Changing a nanobody against an AbiEii/AbiGii family toxin

The starting design is a 120-residue nanobody (VHH) modelled against a Bacteroidota protein of the nucleotidyl transferase AbiEii/AbiGii toxin family.

Target: MVRGLAKFKEYFGKYPSNYIIIGGTACDIHMENQGLTPRVTKDIDIILVVEALNSDFVTSFWQFIKDGNYERQEKSTDGRKYYRFLKPENIDFPFQIELFSRTPDDINLNEPAHLTPIPVDDDLSSLSAILMSDEYYHYMLEHSIVEDELKLANLEALICLKAKAFLEIQTRIEQGSKEDSKHLKKHKNDVFKLAAMLPVESEFPLPESIKGHFQDFVDKVKDELPDKAVFKDMGLGTLSPNIILEQMRKVFKLT

Starting design: DVQLVESGGGLVQAGGSLRLSCAASGFTFDTYYMYWGRQAPGKGREWVSGIFPKNGATAYASSVKGRFTISRDNAKNTLYLQMNNLKPEDTALYYCARLDLENRANTPYWGQGTQVTVSS

This is the structural model for those sequences.
């Protein structure tokens, strides 16, 4: 079981319209539900549904952070805006929480930004999130589900997010960044693990920009497929990476 | 028997306006997130604008913000999209959809759509 998920459910299970669990925790929940072997991540990444936020949820969120006695990660540039919460003193709490969202319509980001403010009442103005594009944000809304009182992204949504993350890291490396290449491999492997869990007859038409990104991902990884051991480690040791690549082309209607 | 029926599409010159309607029946309209999407020929679907249940908060894709206005009339079970300052890039089949943000099975339901064509 993912560390701190029971505690998270205790505080937020009644607010499924205010957040969506993504990342490794969402992957682990899907694997567990299919009887597969998850990595058992310690972190919970969530999308905040900023248009649906209410004061009760936000109050519960700050109470959760207080009860866990989290260290608060400040952003590195403007003001003291918290988007990442680390190292709680209570081990029943998730080790890390990280926030993602889109820019609210009434806020104008005049310069390139990696964070967006979360529009809550004045007492809560310190809350922030990592910026998402509108297209991915809404795709996550469409492709999420409540499982066991927890709102989480579906397999197809997680696949698209991780493929996009792969492309972003690769681009930064190509532009001279000293990014850790193990993160590149991890995202690639995760896409294939998630794709192996899709129903064979699935069809997921993609928004144009997301389809373009996912096509780029498939084109970039076709000559460097994951090791077959990736599937064995999750309990699917008979799968071929090349078959999973072709399944992704079929399911997402790629070329 | 859930139904979503769009209307109000048509041919309009660039800079013009149209108002789309989506008549909903067969479900409790005011408990759903309602939204508009569009699909241009040969392209994938694109989210345009949504309106949340309960608080009525709205959201817009960056390409339409300031030009389009979404609204809902819960008494008439009708969703609206006011489209102003239309551009040729807005040419698409526009469809409405519903989504239950609180349900265990979160599958969108789509209407058949109404065509909007913007001439230059």
């Amino acid at each position: 079981m993912v560390r701190g998920l029971a505690k998270f459910k205790e505080y937020f299970g009644k607010y499924p319209s205010n957040y969506i669990i993504i990342g490794g925790t969402a992957c682990d929940i899907h694997m567990e539900n299919q009887g597969l072997t998850p990595r058992v991540t310690k972190d919970i990444d969530i999308i905040l549904v900023v248009e649906a936020l209410n004061s009760d949820f936000v109050t519960s969120f700050w109470q959760f952070i207080k009860d866990g006695n989290y260290e608060r990660q400040e952003k590195s540039t403007d003001g003291r805006k918290y988007y990442r919460f680390l190292k709680p003193e209570n081990i029943d709490f998730p080790f890390q929480i990280e926030l993602f969202s889109r820019t609210p319509d009434d806020i104008n980001l005049n310069e390139p930004a990696h964070l967006t403010p979360i529009p809550v009442d004045d007492d809560l103005s310190s809350l922030s999130a990592i910026l998402m594009s509108d297209e991915y944000y809404h795709y996550m809304l469409e492709h999420s589900i409540v499982e066991d009182e927890l709102k989480l992204a579906n397999l197809e949504a997680l696949i698209c997010l991780k493929a996009k993350a792969f492309l972003e890291i690769q681009t930064r490396i190509e532009q001279g960044s000293k990014e850790d290449s193990k993160h590149l491999k991890k995202h690639k492997n995760d896409v294939f693990k998630l794709a192996a869990m899709l129903p064979v007859e699935s069809e997921f038409p993609l928004p144009e920009s997301i389809k373009g990104h996912f096509q780029d991902f498939v084109d970039k990884v076709k000559d460097e497929l994951p090791d077959k051991a990736v599937f064995k480690d999750m309990g699917l040791g008979t799968l071929s990476p090349n078959i999973i690549l072709e399944q992704m082309r079929k399911v997402f209607k790629l070329t | 028997d859930v139904q979503l029926v769009e209307s109000g599409g048509g041919l309009v010159q660039a800079g013009g306006s149209l108002r789309l309607s989506c008549a909903a029946s067969g479900f409790t309209f005011d408990t759903y997130y309602m939204y508009w999407g569009r699909q241009a020929p040969g392209k994938g679907r694109e989210w345009v604008s949504g309106i949340f249940p309960k608080n009525g908060a709205t959201a817009y894709a960056s390409s339409v913000k300031g030009r389009f206005t979404i609204s809902r009339d819960n008494a008439k079970n009708t969703l609206y999209l006011q489209m102003n300052n239309l551009k040729p890039e807005d040419t698409a089949l526009y469809y409405c959809a519903r989504l239950d943000l609180e349900n265990r099975a979160n599958t969108p339901y789509w209407g058949q759509g109404t065509q909007v064509t913007v001439s230059s």

Numbering runs sequentially along each chain, with no antibody scheme. The binder's Y33, Y35 and W47 gather around H138 on a target helix. CDR2 meets target E51 and L141, while CDR3 reaches from that helix to a strand at S144 and a loop at S17.

The structures are computed, as is every verdict on whether binding rises, falls or holds; nothing is measured. Each design changes one binder residue in the baseline, the best design so far.

In CDR3, L101 rests against target S17, and its backbone hydrogen-bonds to target K151. What does L101I do?

Prediction: Computed binding goes down sharply, and no reliable pose emerges. Isoleucine is leucine's size but branches nearer the backbone, so shape probably matters here.

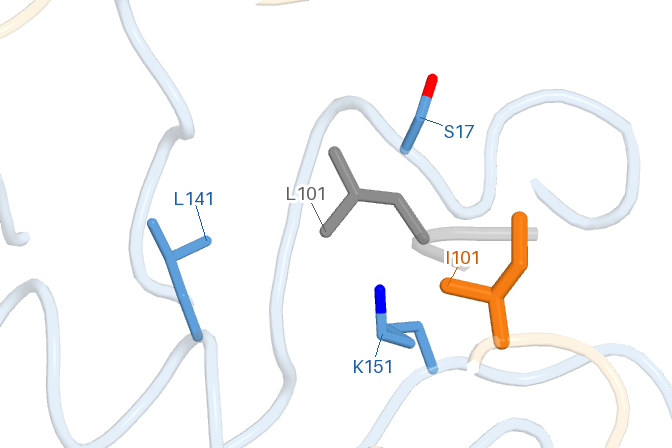
L101I overlaid on the baseline pose near target S17, L141 and K151, with the old side chain gray, the new one orange and target residues blue. The close-ups each come from a single predicted structure, whose polar contacts are dashed; only those that persist from model to model count as bonds in the text.

F52 in CDR2 lies against target E51 and L141. How does F52K fare?

Prediction: It is a far poorer predicted binder. The nanobody shifts, and K52 only grazes target V50. Binder Y33 leaves target H138 for E51, and binder N55 loses its hydrogen bond to E51's backbone. New contacts, including a salt bridge from binder K43 to target E208, apparently cannot compensate.

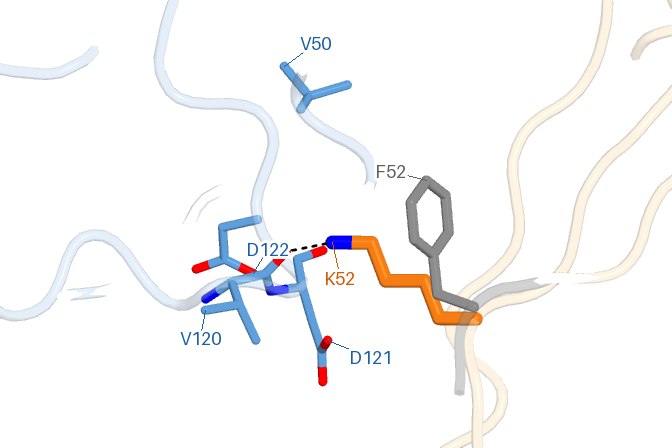
F52K near target V50, V120, D121 and D122, with the old binder overlaid on the new pose.

What if F52G removes the side chain that meets target E51 and L141?

Prediction: The change is predicted to be very harmful. The binder cannot be placed with confidence, plausibly because glycine supplies none of the ring's packing.

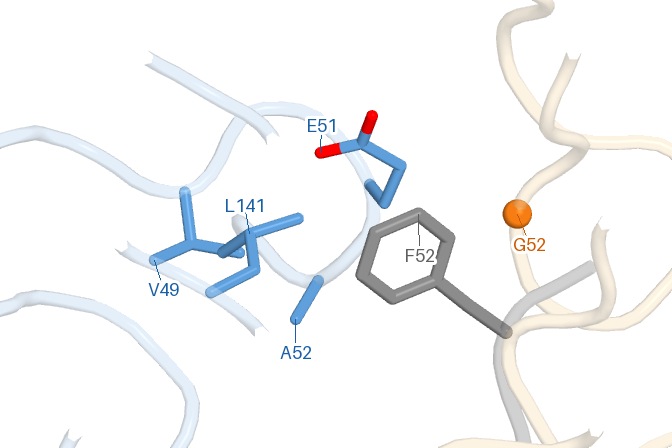
F52G near target V49, E51, A52 and L141.

F52D swaps that same ring for a short acidic side chain. Which way does binding move?

Prediction: The design is predicted to bind far more weakly, with no dependable pose. Aspartate offers little nonpolar surface and may also repel target E51.

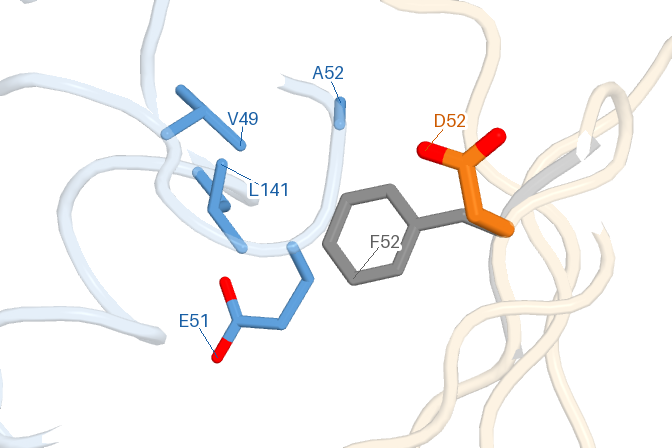
F52D overlaid on the baseline pose near target V49, E51, A52 and L141.

Y35 in CDR1 presses on target H138 and hydrogen-bonds to target E142. What follows from Y35K?

Prediction: It is predicted to be strongly deleterious, and the pose is uncertain. Lysine could in principle pair with E142, but a flexible chain seems a poor substitute for a ring against H138.

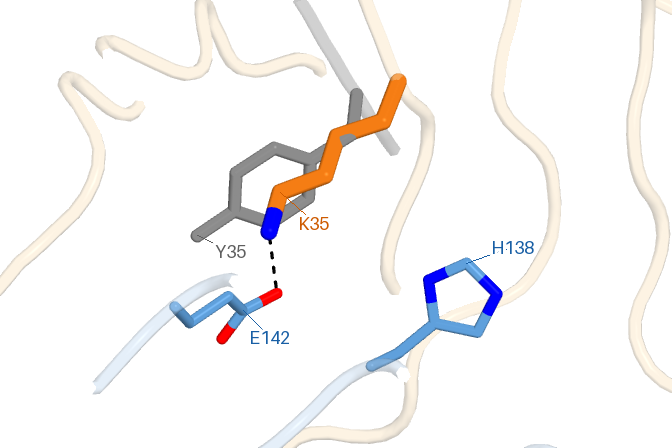
Y35K beside target H138 and E142.

L101F puts an aromatic ring where leucine meets target S17. Is this a better or poorer binder?

Prediction: It is a much poorer predicted binder, lacking a settled pose. Like isoleucine, phenylalanine is hydrophobic, which suggests that the site needs leucine's particular shape.

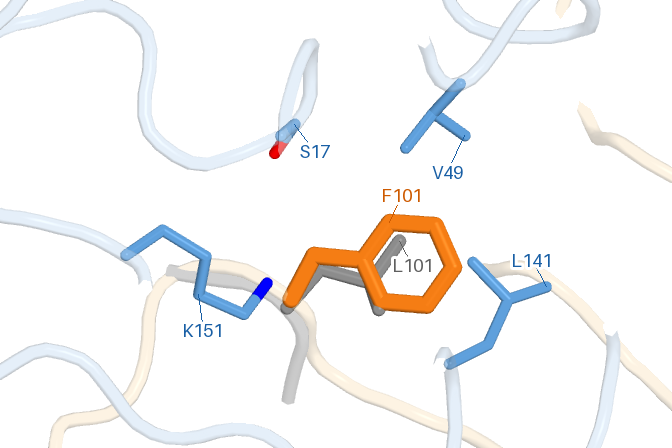
L101F near target S17, V49, L141 and K151.

Y33 in CDR1 both leans on target H138 and hydrogen-bonds to it. What happens when Y33F removes its hydroxyl?

Prediction: Computed binding drops steeply, and no trustworthy placement is found. Since the ring remains, the lost hydrogen bond is the likely cause.

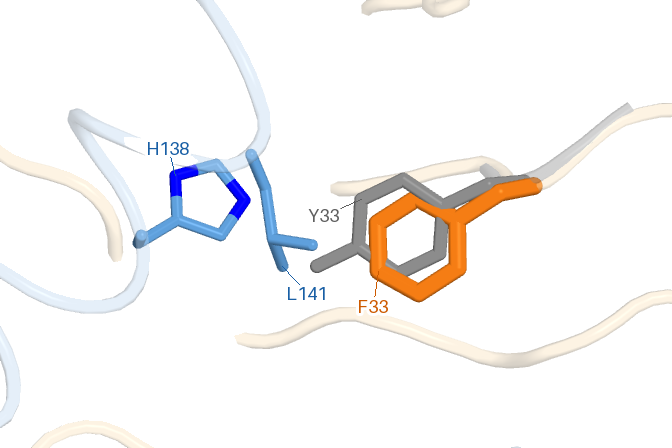
Y33F overlaid on the baseline pose near target H138 and L141.

Y33K replaces that tyrosine at target H138 with a flexible, charged hydrogen-bond donor. How does it compare?

Prediction: This design is predicted to bind much more weakly, and its pose is unresolved. Together with Y33F, it suggests that both ring and hydroxyl matter.

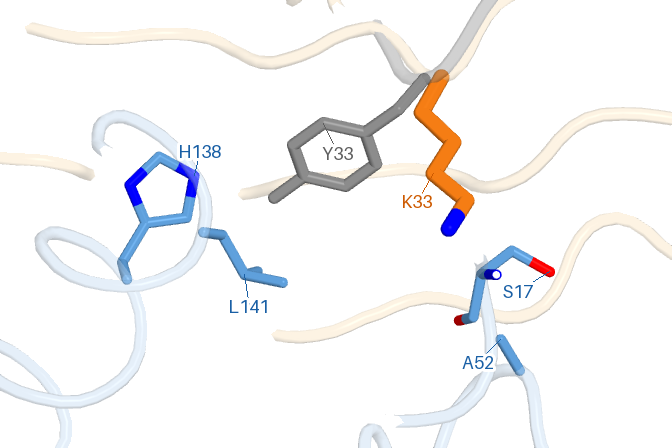
Y33K overlaid on the baseline pose near target S17, A52, H138 and L141.

T58 in CDR2 has no lasting contact with the target. What is the effect of T58K?

Prediction: The change is predicted to be beneficial and joins the baseline. K58 only brushes target R102, itself positively charged, so the contacts do not explain the gain.

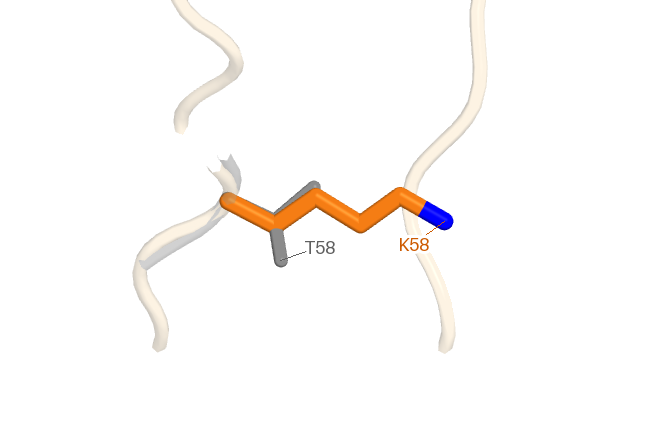
T58K, with the old binder overlaid on the new pose and no target residue close enough to draw.

With K58 in place, binder F52 nestles against target E51, Y137 and L141. How does F52K fare in this setting?

Prediction: Computed binding again goes far down, this time without a reliable pose. Any attraction between lysine and E51 seems insufficient to replace the aromatic packing.

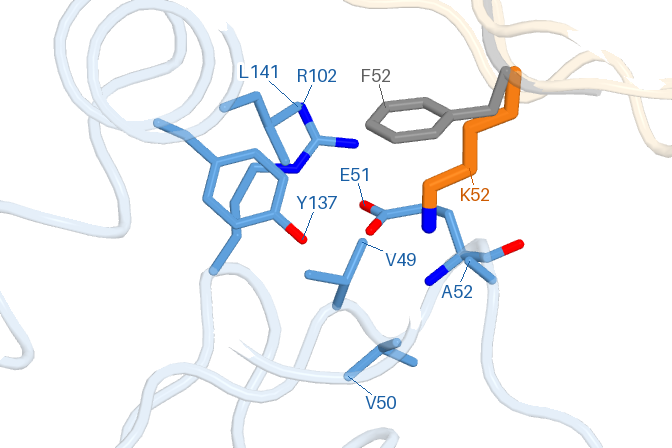
F52K overlaid on the baseline pose near target E51, R102, Y137 and L141.

Binder L101 still touches target S17 and bonds through its backbone to target K151. What does L101I do alongside K58?

Prediction: It is predicted to be very harmful. I101 makes only glancing contact with S17, and the bond to K151 is gone. The earlier branch may push the loop out of position.

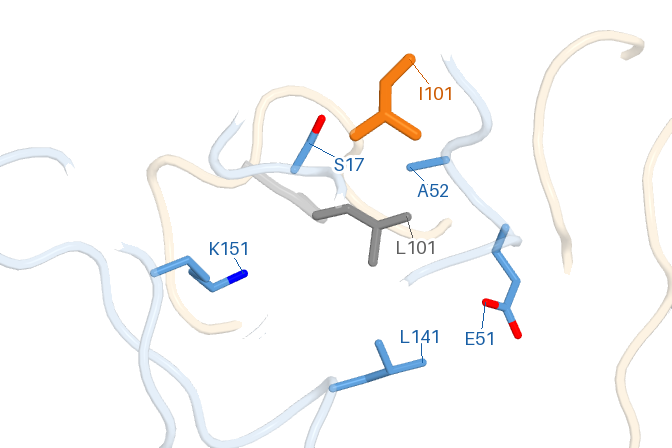
L101I near target S17, E51, A52, L141 and K151.

N103 in CDR3 just skims target V146. What comes of the larger, nonpolar side chain in N103F?

Prediction: The design is predicted to bind more weakly. F103 also only skims V146, so its bulk appears to buy no useful packing. The contacts leave the loss itself unexplained.

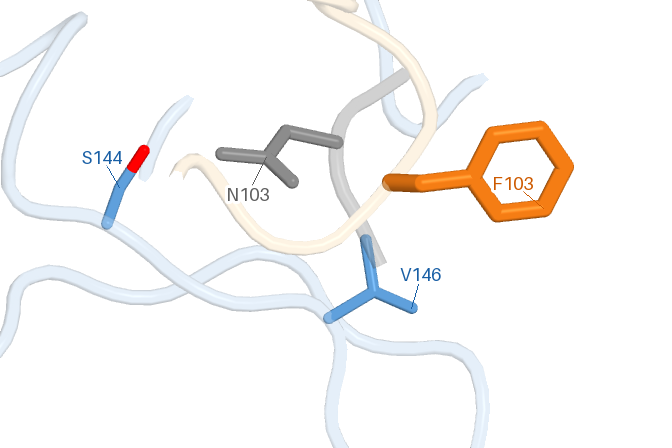
N103F beside target S144 and V146.

F52Y adds a hydroxyl to the ring lying against target E51, Y137 and L141. What is the result?

Prediction: It is a far poorer predicted binder. In a shifted pose, Y52 contacts target V50, E51 and P104 and hydrogen-bonds to E51 and R102, while binder K54 forms a salt bridge with target D121. However, binder Y35 and L99 lose their packing against target H138 and E142, respectively, and binder L101 loses its bond to target K151. The hydroxyl may not fit the original site.

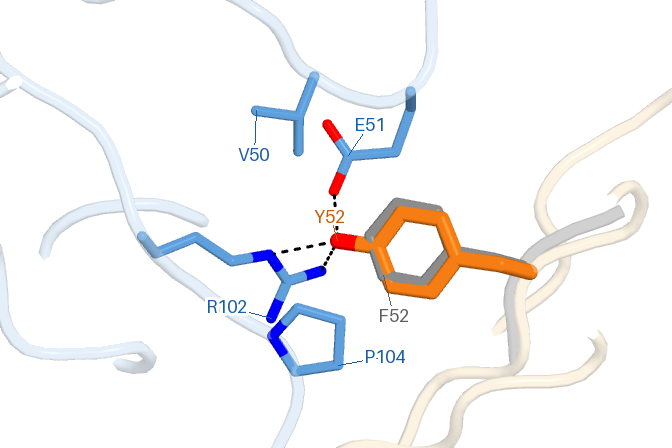
F52Y near target V50, E51, R102 and P104, with the old binder overlaid on the new pose.

Binder Y35 lies against target H138 and hydrogen-bonds to target E142. How does the branched, nonpolar Y35I perform?

Prediction: It is predicted to be highly deleterious and yields no convincing pose. Neither isoleucine nor lysine has a flat ring, which may be what H138 needs.

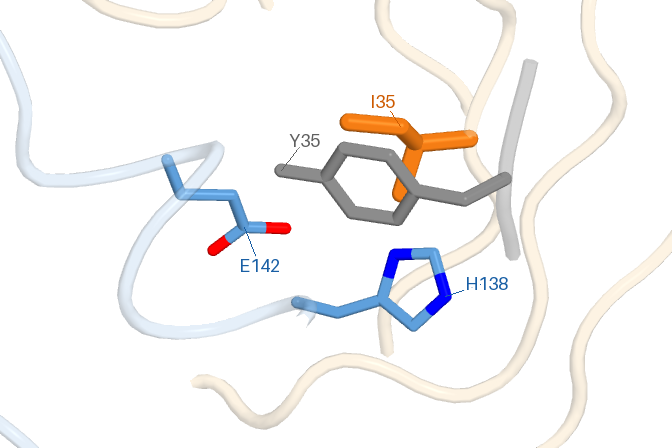
Y35I beside target H138 and E142.

N103G removes the side chain of the residue that lightly touches target V146. Does binding rise, fall or hold?

Prediction: Computed binding goes up, and the change enters the baseline. Contact with V146 stays marginal and does not explain why. Glycine may allow a CDR3 turn that is harder for asparagine and harder still for phenylalanine.

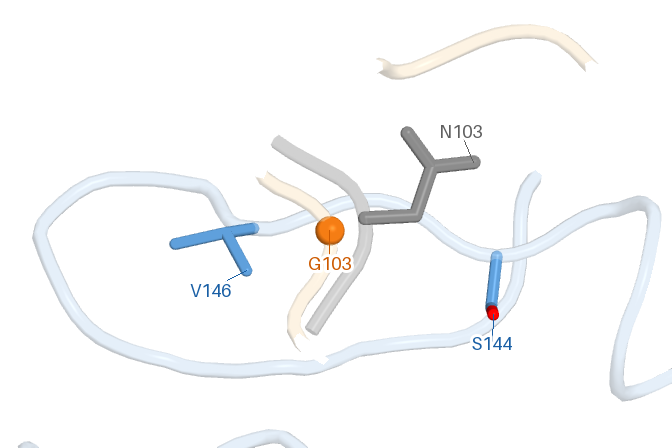
N103G beside target S144 and V146.

The best design overall carries T58K and N103G. It is a far better predicted binder than the start, with a confidently modelled interface.

Final design: DVQLVESGGGLVQAGGSLRLSCAASGFTFDTYYMYWGRQAPGKGREWVSGIFPKNGAKAYASSVKGRFTISRDNAKNTLYLQMNNLKPEDTALYYCARLDLEGRANTPYWGQGTQVTVSS

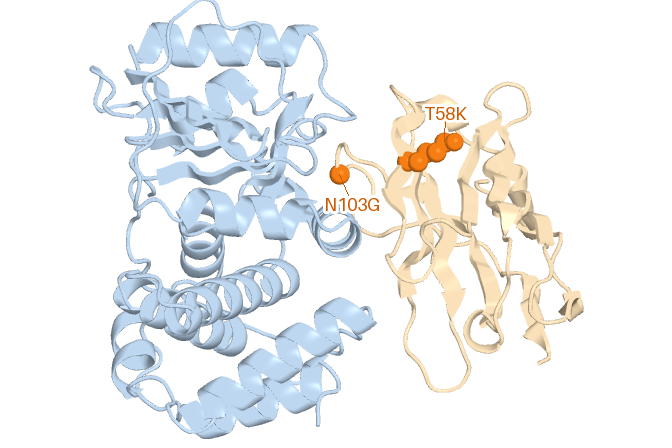
The whole final complex, with the target pale blue, the binder pale orange and the changed side chains as orange spheres.

Against this target, the predictions favor aromatic binder residues around the helix bearing Y137, H138 and L141. They favor tyrosine at 33 for packing and hydrogen bonding to H138, and tyrosine at 35, whose packing against H138 persists in the final model although its bond to E142 does not. Position 52 prefers phenylalanine against target E51, Y137 and L141, and position 101 prefers leucine against target S17, with its backbone bonded to K151. Binder W47, L99 and P108 also contact the helix, though no change tests them.

Away from this core, the predictions favor lysine at 58 and glycine, rather than a bulky ring, at 103. Within it, they argue against trading rings for charged, small or branched residues, and even against close substitutes such as Y33F, F52Y and L101I.